The surface this nanobody covered was a largely hydrophobic patch of helices and loops, rich in aromatic side chains and dotted with charged ones. It belonged to WhiB, a transcriptional regulator from Actinomycetota.

Target sequence: MDWRHDAICRDEDPELFFPVGTSGPALMQIAEAKSVCRRCPVTESCLQWALESGQDAGVWGGMSEDERRALKRRSTRPRAHTA

Starting nanobody: EVQLVESGGGVVQPGGSLRLSCAASGFSLSRSQVYWYRQAAGIERELIASISLKGKTYYVDSVKGRFTISRDNSENTMYLQMNSLRAEDTGLYYCTAKHFGGYHLLHYPPKTYWGQGTLVTVSS

Folding the sequences together gives this model.
Amino acid sequence: MDWRHDAICRDEDPELFFPVGTSGPALMQIAEAKSVCRRCPVTESCLQWALESGQDAGVWGGMSEDERRALKRRSTRPRAHTA
Amino acid sequence: EVQLVESGGGVVQPGGSLRLSCAASGFSLSRSQVYWYRQAAGIERELIASISLKGKTYYVDSVKGRFTISRDNSENTMYLQMNSLRAEDTGLYYCTAKHFGGYHLLHYPPKTYWGQGTLVTVSS
Repeated sequence: MDWRHDAICRDEDPELFFPVGTSGPALMQIAEAKSVCRRCPVTESCLQWALESGQDAGVWGGMSEDERRALKRRSTRPRAHTA
Repeated sequence: EVQLVESGGGVVQPGGSLRLSCAASGFSLSRSQVYWYRQAAGIERELIASISLKGKTYYVDSVKGRFTISRDNSENTMYLQMNSLRAEDTGLYYCTAKHFGGYHLLHYPPKTYWGQGTLVTVSS
């Protein structure tokens, strides 16, 4: 069965994971989205998929877009993220 | 067939007003986060305003109180009302939409579309 079927973010408003702007409300929305991801049984699969598929925007697998961008700038190759 | 087409740019004196329009085709703005960016010569493109699916707006400090972003879902068009224009507002203005096309975020991640830009010149 596709790991996406076990993701709990399916029960949330999808916009929760795509904060808009750079202000305090956007930071709070990021934290809320991360709290959902912390409860998700497939967080690692989700993060790996987001990195491999090049999702530049949104909170995926418990990481904000800025955090994933920072990972990409530092990584030699994404073997550090492979399962 | 997906397009975002900006219009309404032009030359205006300081203190003047312009309204930019961004018409979408091939997808619905009612299911989109919408943004306005601007790019002055020699500077990176900057986000200046955005509006969420639920209508929550955000503005950078340099345009707060002067610019208003809005969306008309019935016309599938978004707008940027620019008042009290200054020379520093001169630049190429782009609209952007992040479209949420399906219920399941992980199966249908949102797609981002860009317009071609419309030029705003504020000159004395």

All structures and binding effects were computed, not measured. Numbering runs sequentially along each chain, without an antibody scheme.

The first mutant was Lys98Arg/His107Phe, in the binder's CDR3 loop, where the lysine lay against target Phe18 and the histidine against target Arg4. Predicted affinity rose, and both mutations were kept. Arg98 still met Phe18, while Phe107 added target His5. That broader packing may have helped, though neither mutation was tested alone.

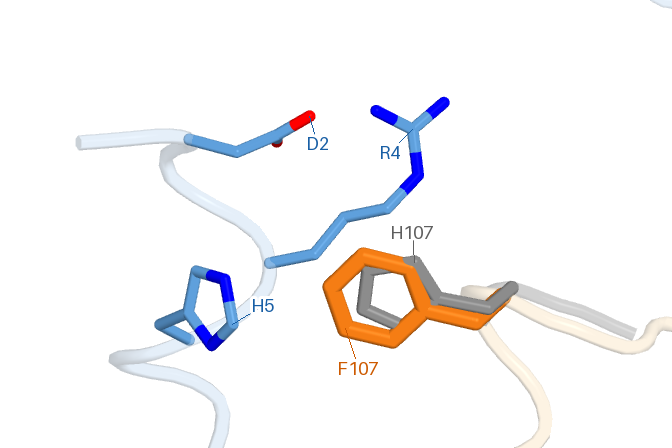
His107Phe, with the old side chain gray, the new one orange, and target Asp2, Arg4 and His5 blue. Throughout, dashed lines are the polar contacts of just the one model drawn; the description keeps to bonds found in a majority of the models.

Ser52Thr/Phe107Met changed that new phenylalanine and a CDR2 serine that grazed target Glu15. The pair was predicted to be neutral and was dropped. Thr52 settled against Glu15, while Met107 made no lasting contact, so a gain may have offset a loss, or neither mattered much.

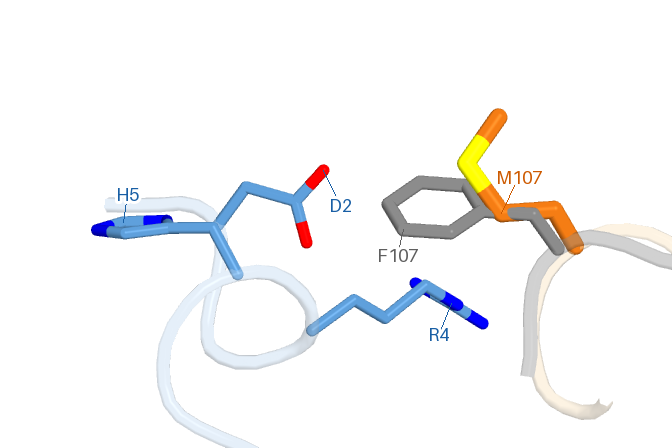
Phe107Met near target Asp2, Arg4 and His5.

Leu105Trp enlarged a CDR3 residue nestled among target Pro14, Phe17, Phe18 and Trp60. This mutant ranked better and became the best design so far. Tryptophan retained those partners and reached target Cys9 too, suggesting that its broad indole filled this aromatic site more completely.

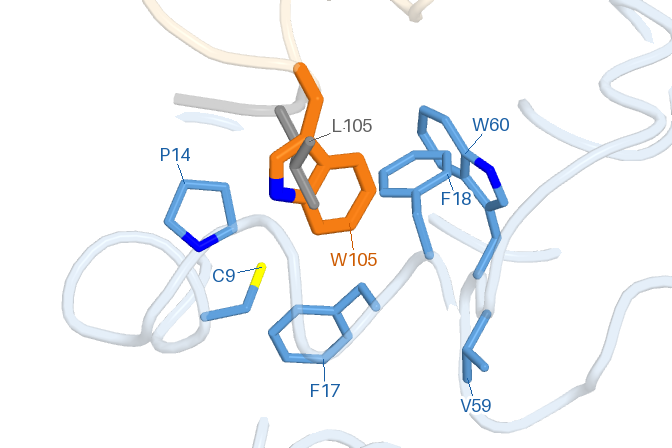
Leu105Trp among target Cys9, Pro14, Phe17, Phe18 and Trp60.

Ser52Asn/Phe107Ser revisited the serine near target Glu15 and the phenylalanine, which now touched target Arg4, His5 and Arg10. The ranking hardly moved, and neither mutation was kept. Asn52 leaned on Glu15 and Ser107 only brushed Arg4, so the ring appeared dispensable in this pairing.

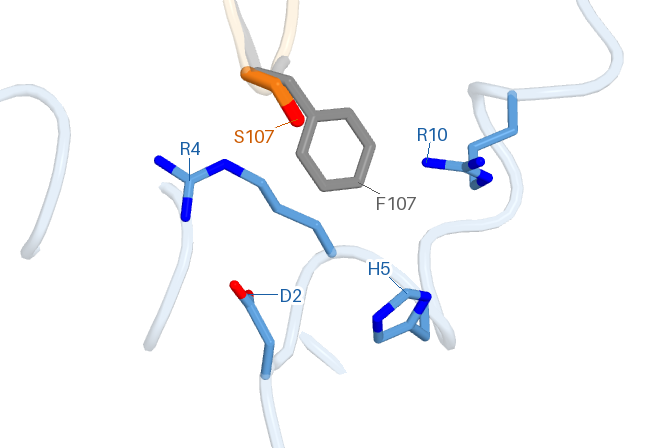
Phe107Ser beside target Arg4, His5 and Arg10.

Trp105Ile/Leu106Phe altered the tryptophan in the aromatic site and its neighbour, which contacted target Trp3, Arg4, Cys9 and Trp60 and made a backbone hydrogen bond to Arg4. Predicted affinity fell sharply. Phe106 preserved those interactions and added target Arg10, but Ile105 held only target Pro14. Lost packing at 105 was the likelier cause.

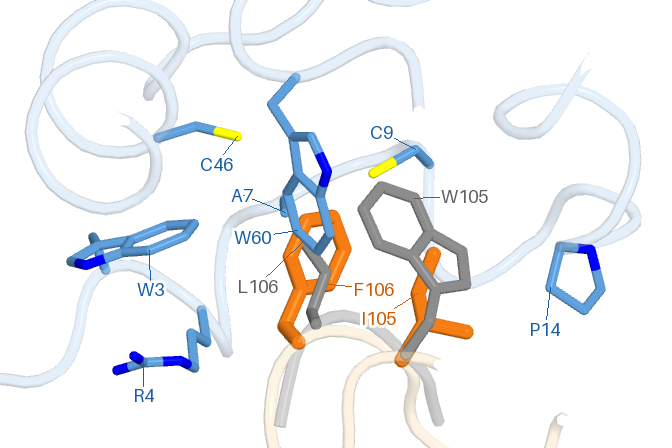
Trp105Ile/Leu106Phe with target Trp3, Arg4, Cys9, Pro14 and Trp60.

Phe107Tyr/Pro110Leu added a hydroxyl to the ring beside target Arg4 and replaced a CDR3 proline resting on target Phe18. The result was a much poorer predicted binder. Tyr107 touched only Arg4, while Leu110 still met Phe18. Proline restricts the backbone, so its removal may have loosened the loop.

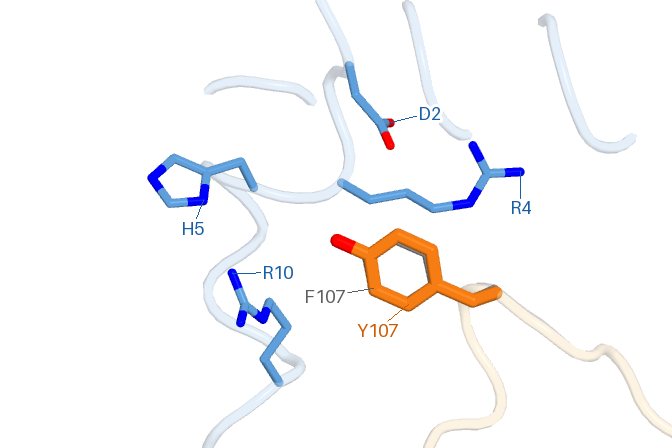
Phe107Tyr near target Arg4, His5 and Arg10.

Tyr35Arg/Phe107Asn removed a CDR1 ring lying on target Val20 and the CDR3 ring against target Arg4, His5 and Arg10. Predicted affinity stayed about level, leaving the best design so far unchanged. Both replacements made only glancing contact, suggesting that neither ring was essential.

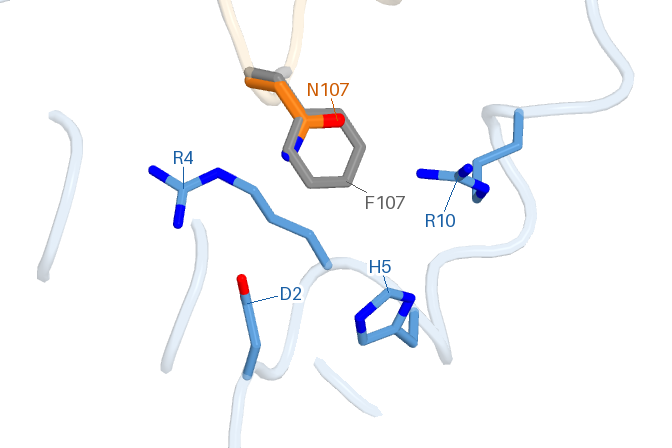
Phe107Asn beside target Arg4, His5 and Arg10.

Gln33Tyr/Trp105Met changed the tryptophan in the aromatic site and a CDR1 glutamine that hydrogen-bonded to target Glu15 and the backbone of target Phe18. It ranked far worse. No reliable binding pose emerged, perhaps because polar anchoring and aromatic packing were disturbed together.

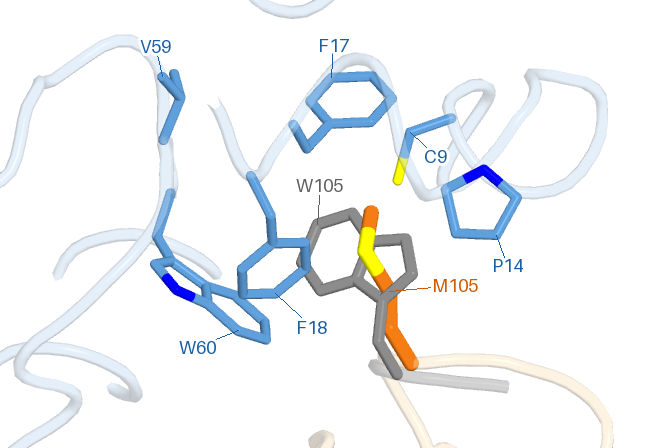
Trp105Met among target Pro14, Phe17, Phe18 and Trp60.

Trp105Gly/Phe107His removed the side chain from the aromatic site and restored histidine beside target Arg4. This was predicted to be strongly deleterious. The nanobody could not be placed with confidence, but glycine would be expected to leave the site empty and the loop more flexible.

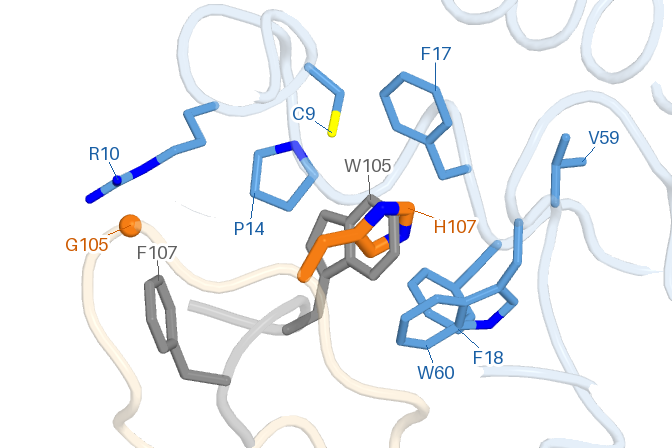
Trp105Gly/Phe107His laid onto the earlier design's pose, with target Arg10, Pro14, Phe18 and Trp60.

Arg98Tyr/His104Asp replaced CDR3 residues that touched target Phe18 and Arg10, respectively. Predicted affinity fell steeply. The modelled arrangement was too uncertain for contacts to explain why, although the pair did make the loop's charge more negative.

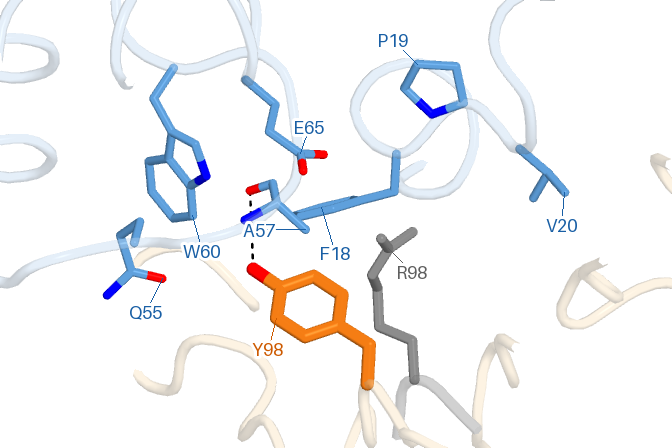
Arg98Tyr near target Phe18, Pro19, Ala57 and Glu65.

Leu53Asn/Pro110Tyr changed the proline on target Phe18 and a CDR2 leucine that engaged target Glu15 through packing and a backbone hydrogen bond. The mutant ranked much worse. With no trustworthy pose, lost leucine packing and altered loop shape both remained possible causes.

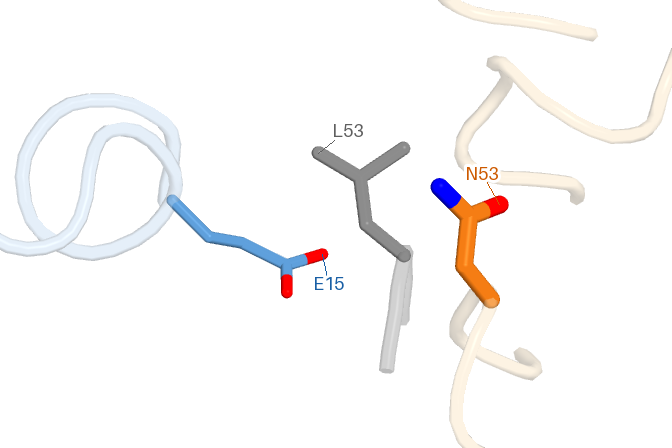
Leu53Asn laid onto the earlier design's pose, beside target Glu15.

Phe107His/Pro109Gly altered the ring near target Arg4 and another CDR3 proline, seated against target Trp49, Gln55 and Trp60. It was a poorer predicted binder. Gly109 merely skimmed those residues, His107 kept only Arg4, and binder Trp105 lost target Cys9 and Phe17. Added flexibility may have unsettled the neighbouring packing.

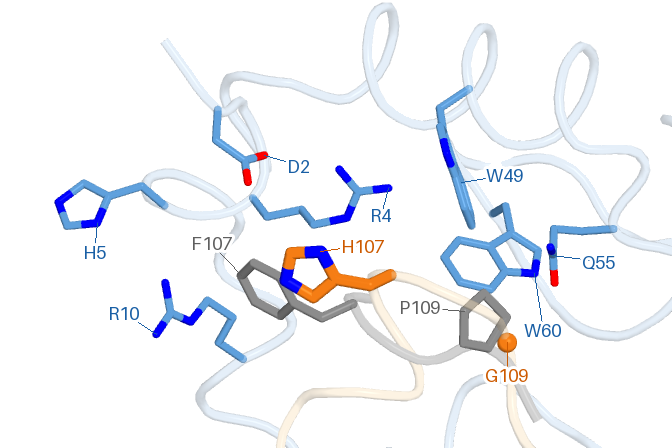
Phe107His/Pro109Gly with target Arg4, Trp49, Gln55 and Trp60.

Tyr35Trp/Leu106Ile enlarged the ring on target Val20 and reshaped the side chain against target Trp3, Arg4, Cys9 and Trp60. The pair was predicted to be beneficial and joined the best design so far. Trp35 stayed on Val20, while Ile106 kept its packing and backbone hydrogen bond and gained target Arg10. Either could have improved the hydrophobic fit.

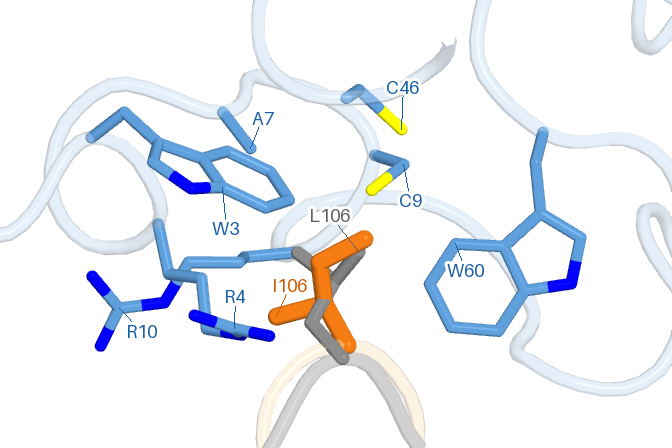
Leu106Ile among target Trp3, Arg4, Cys9, Arg10 and Trp60.

Trp105Val changed only the residue spanning target Cys9, Pro14, Phe17, Phe18 and Trp60. Predicted affinity fell. Valine reached just Pro14 and Phe18, so hydrophobic character was apparently not enough without the size to span the site.

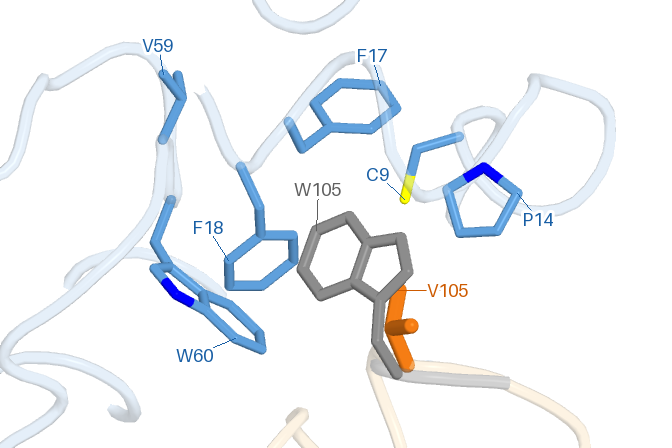
Trp105Val with target Cys9, Pro14, Phe17, Phe18 and Trp60.

Ser52Ala/Arg98Tyr replaced the serine grazing target Glu15 and the arginine on target Phe18. It ranked worse. Ala52 met target Val20 and Tyr98 added target Ala57, but binder Gln33 lost its packing against Glu15, and binder Leu47 left Val20. The new contacts may have come at the expense of better ones.

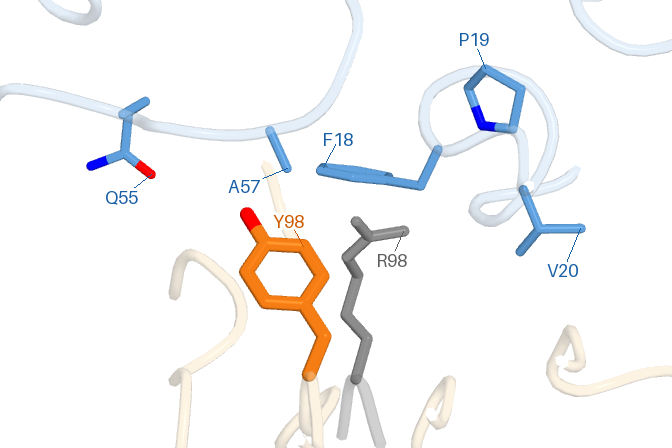
Arg98Tyr beside target Phe18, Val20 and Ala57.

Trp35Ala/Trp105Leu shrank the binder tryptophans on target Val20 and in the aromatic site. A large fall in predicted affinity followed. Ala35 scarcely reached Val20, and Leu105 lost target Cys9. This fitted the earlier preference for tryptophan at 105, though the alanine may also have contributed.

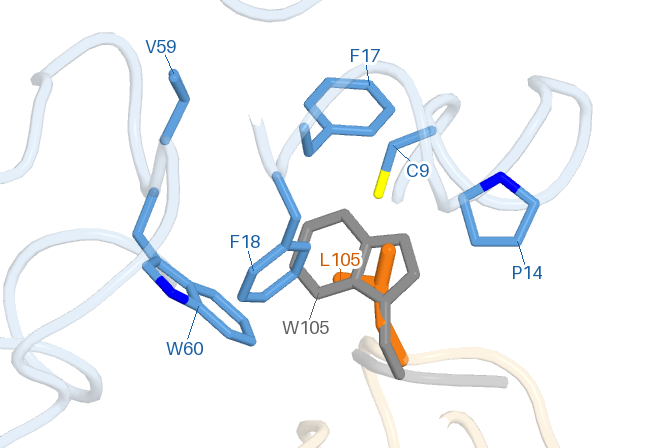
Trp105Leu among target Cys9, Pro14, Phe17, Phe18 and Trp60.

Pro109Tyr/Pro110Val replaced both prolines, the first against target Trp49, Gln55 and Trp60, the second against target Phe18. This ranked far worse. Val110 still touched Phe18, but Tyr109 found no stable partner. The prolines probably supplied both packing and a suitable loop shape.

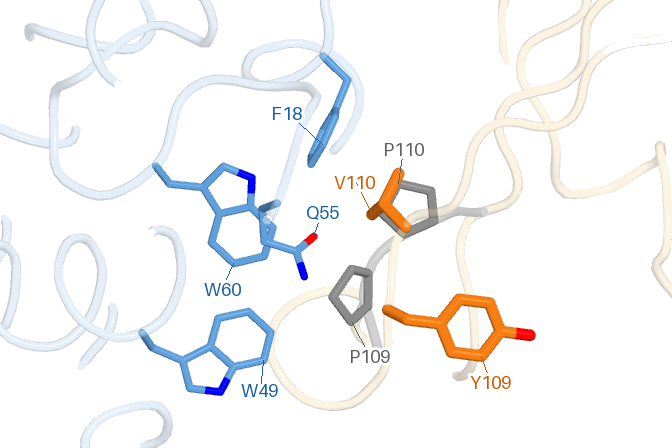
Pro109Tyr/Pro110Val near target Phe18, Trp49, Gln55 and Trp60.

Tyr58His changed a CDR2 residue that lightly brushed target Ser23. It was predicted to be neutral and was not kept. His58 made similarly faint contact with target Pro25, as might be expected at the rim of an interface.

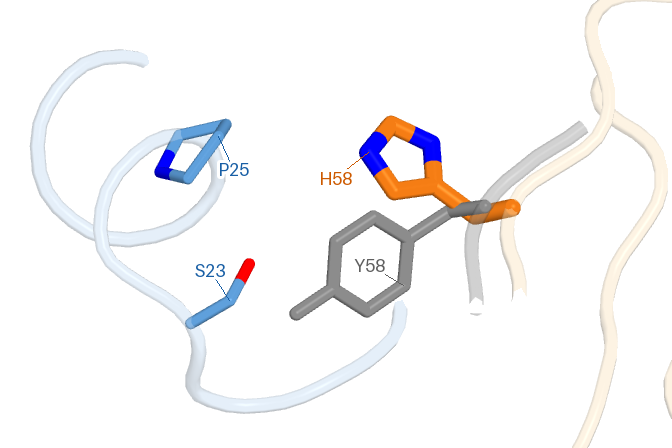
Tyr58His beside target Ser23 and Pro25.

The best design overall carried Tyr35Trp/Lys98Arg/Leu105Trp/Leu106Ile/His107Phe. It was a far better predicted binder than the start, with an interface modelled at moderate confidence.

Final nanobody: EVQLVESGGGVVQPGGSLRLSCAASGFSLSRSQVWWYRQAAGIERELIASISLKGKTYYVDSVKGRFTISRDNSENTMYLQMNSLRAEDTGLYYCTARHFGGYHWIFYPPKTYWGQGTLVTVSS

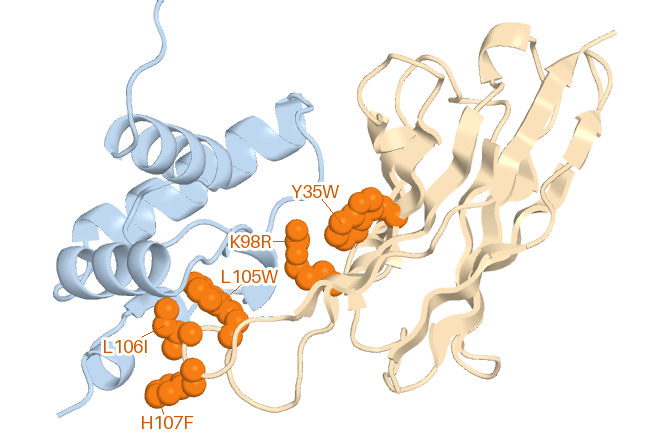
The whole final complex, with the target pale blue, the binder pale orange, and side chains that differ from the start as orange spheres.

So what did this target want from a binder? Above all, the predictions favored a hydrophobic, well-shaped CDR3. The clearest preference was for a large aromatic side chain at 105, where tryptophan spanned target Cys9, Pro14, Phe17, Phe18 and Trp60. Beside it, the favored design had a branched aliphatic residue at 106, bonded through its backbone to target Arg4, and prolines at 109 and 110 against the target's aromatic rings.

Around that core, binder Gln33 and Leu53 held target Glu15, and binder Lys54 formed a salt bridge with target Asp13, though none was tested alone. Binder Trp35, Arg98, Ile106 and Phe107 arrived in pairs, so their individual value remained uncertain. Binder positions 52, 58 and 107 appeared more tolerant. The predictions argued against shrinking binder Trp105 and, on the evidence of paired mutations, against replacing either proline or putting tyrosine at 98.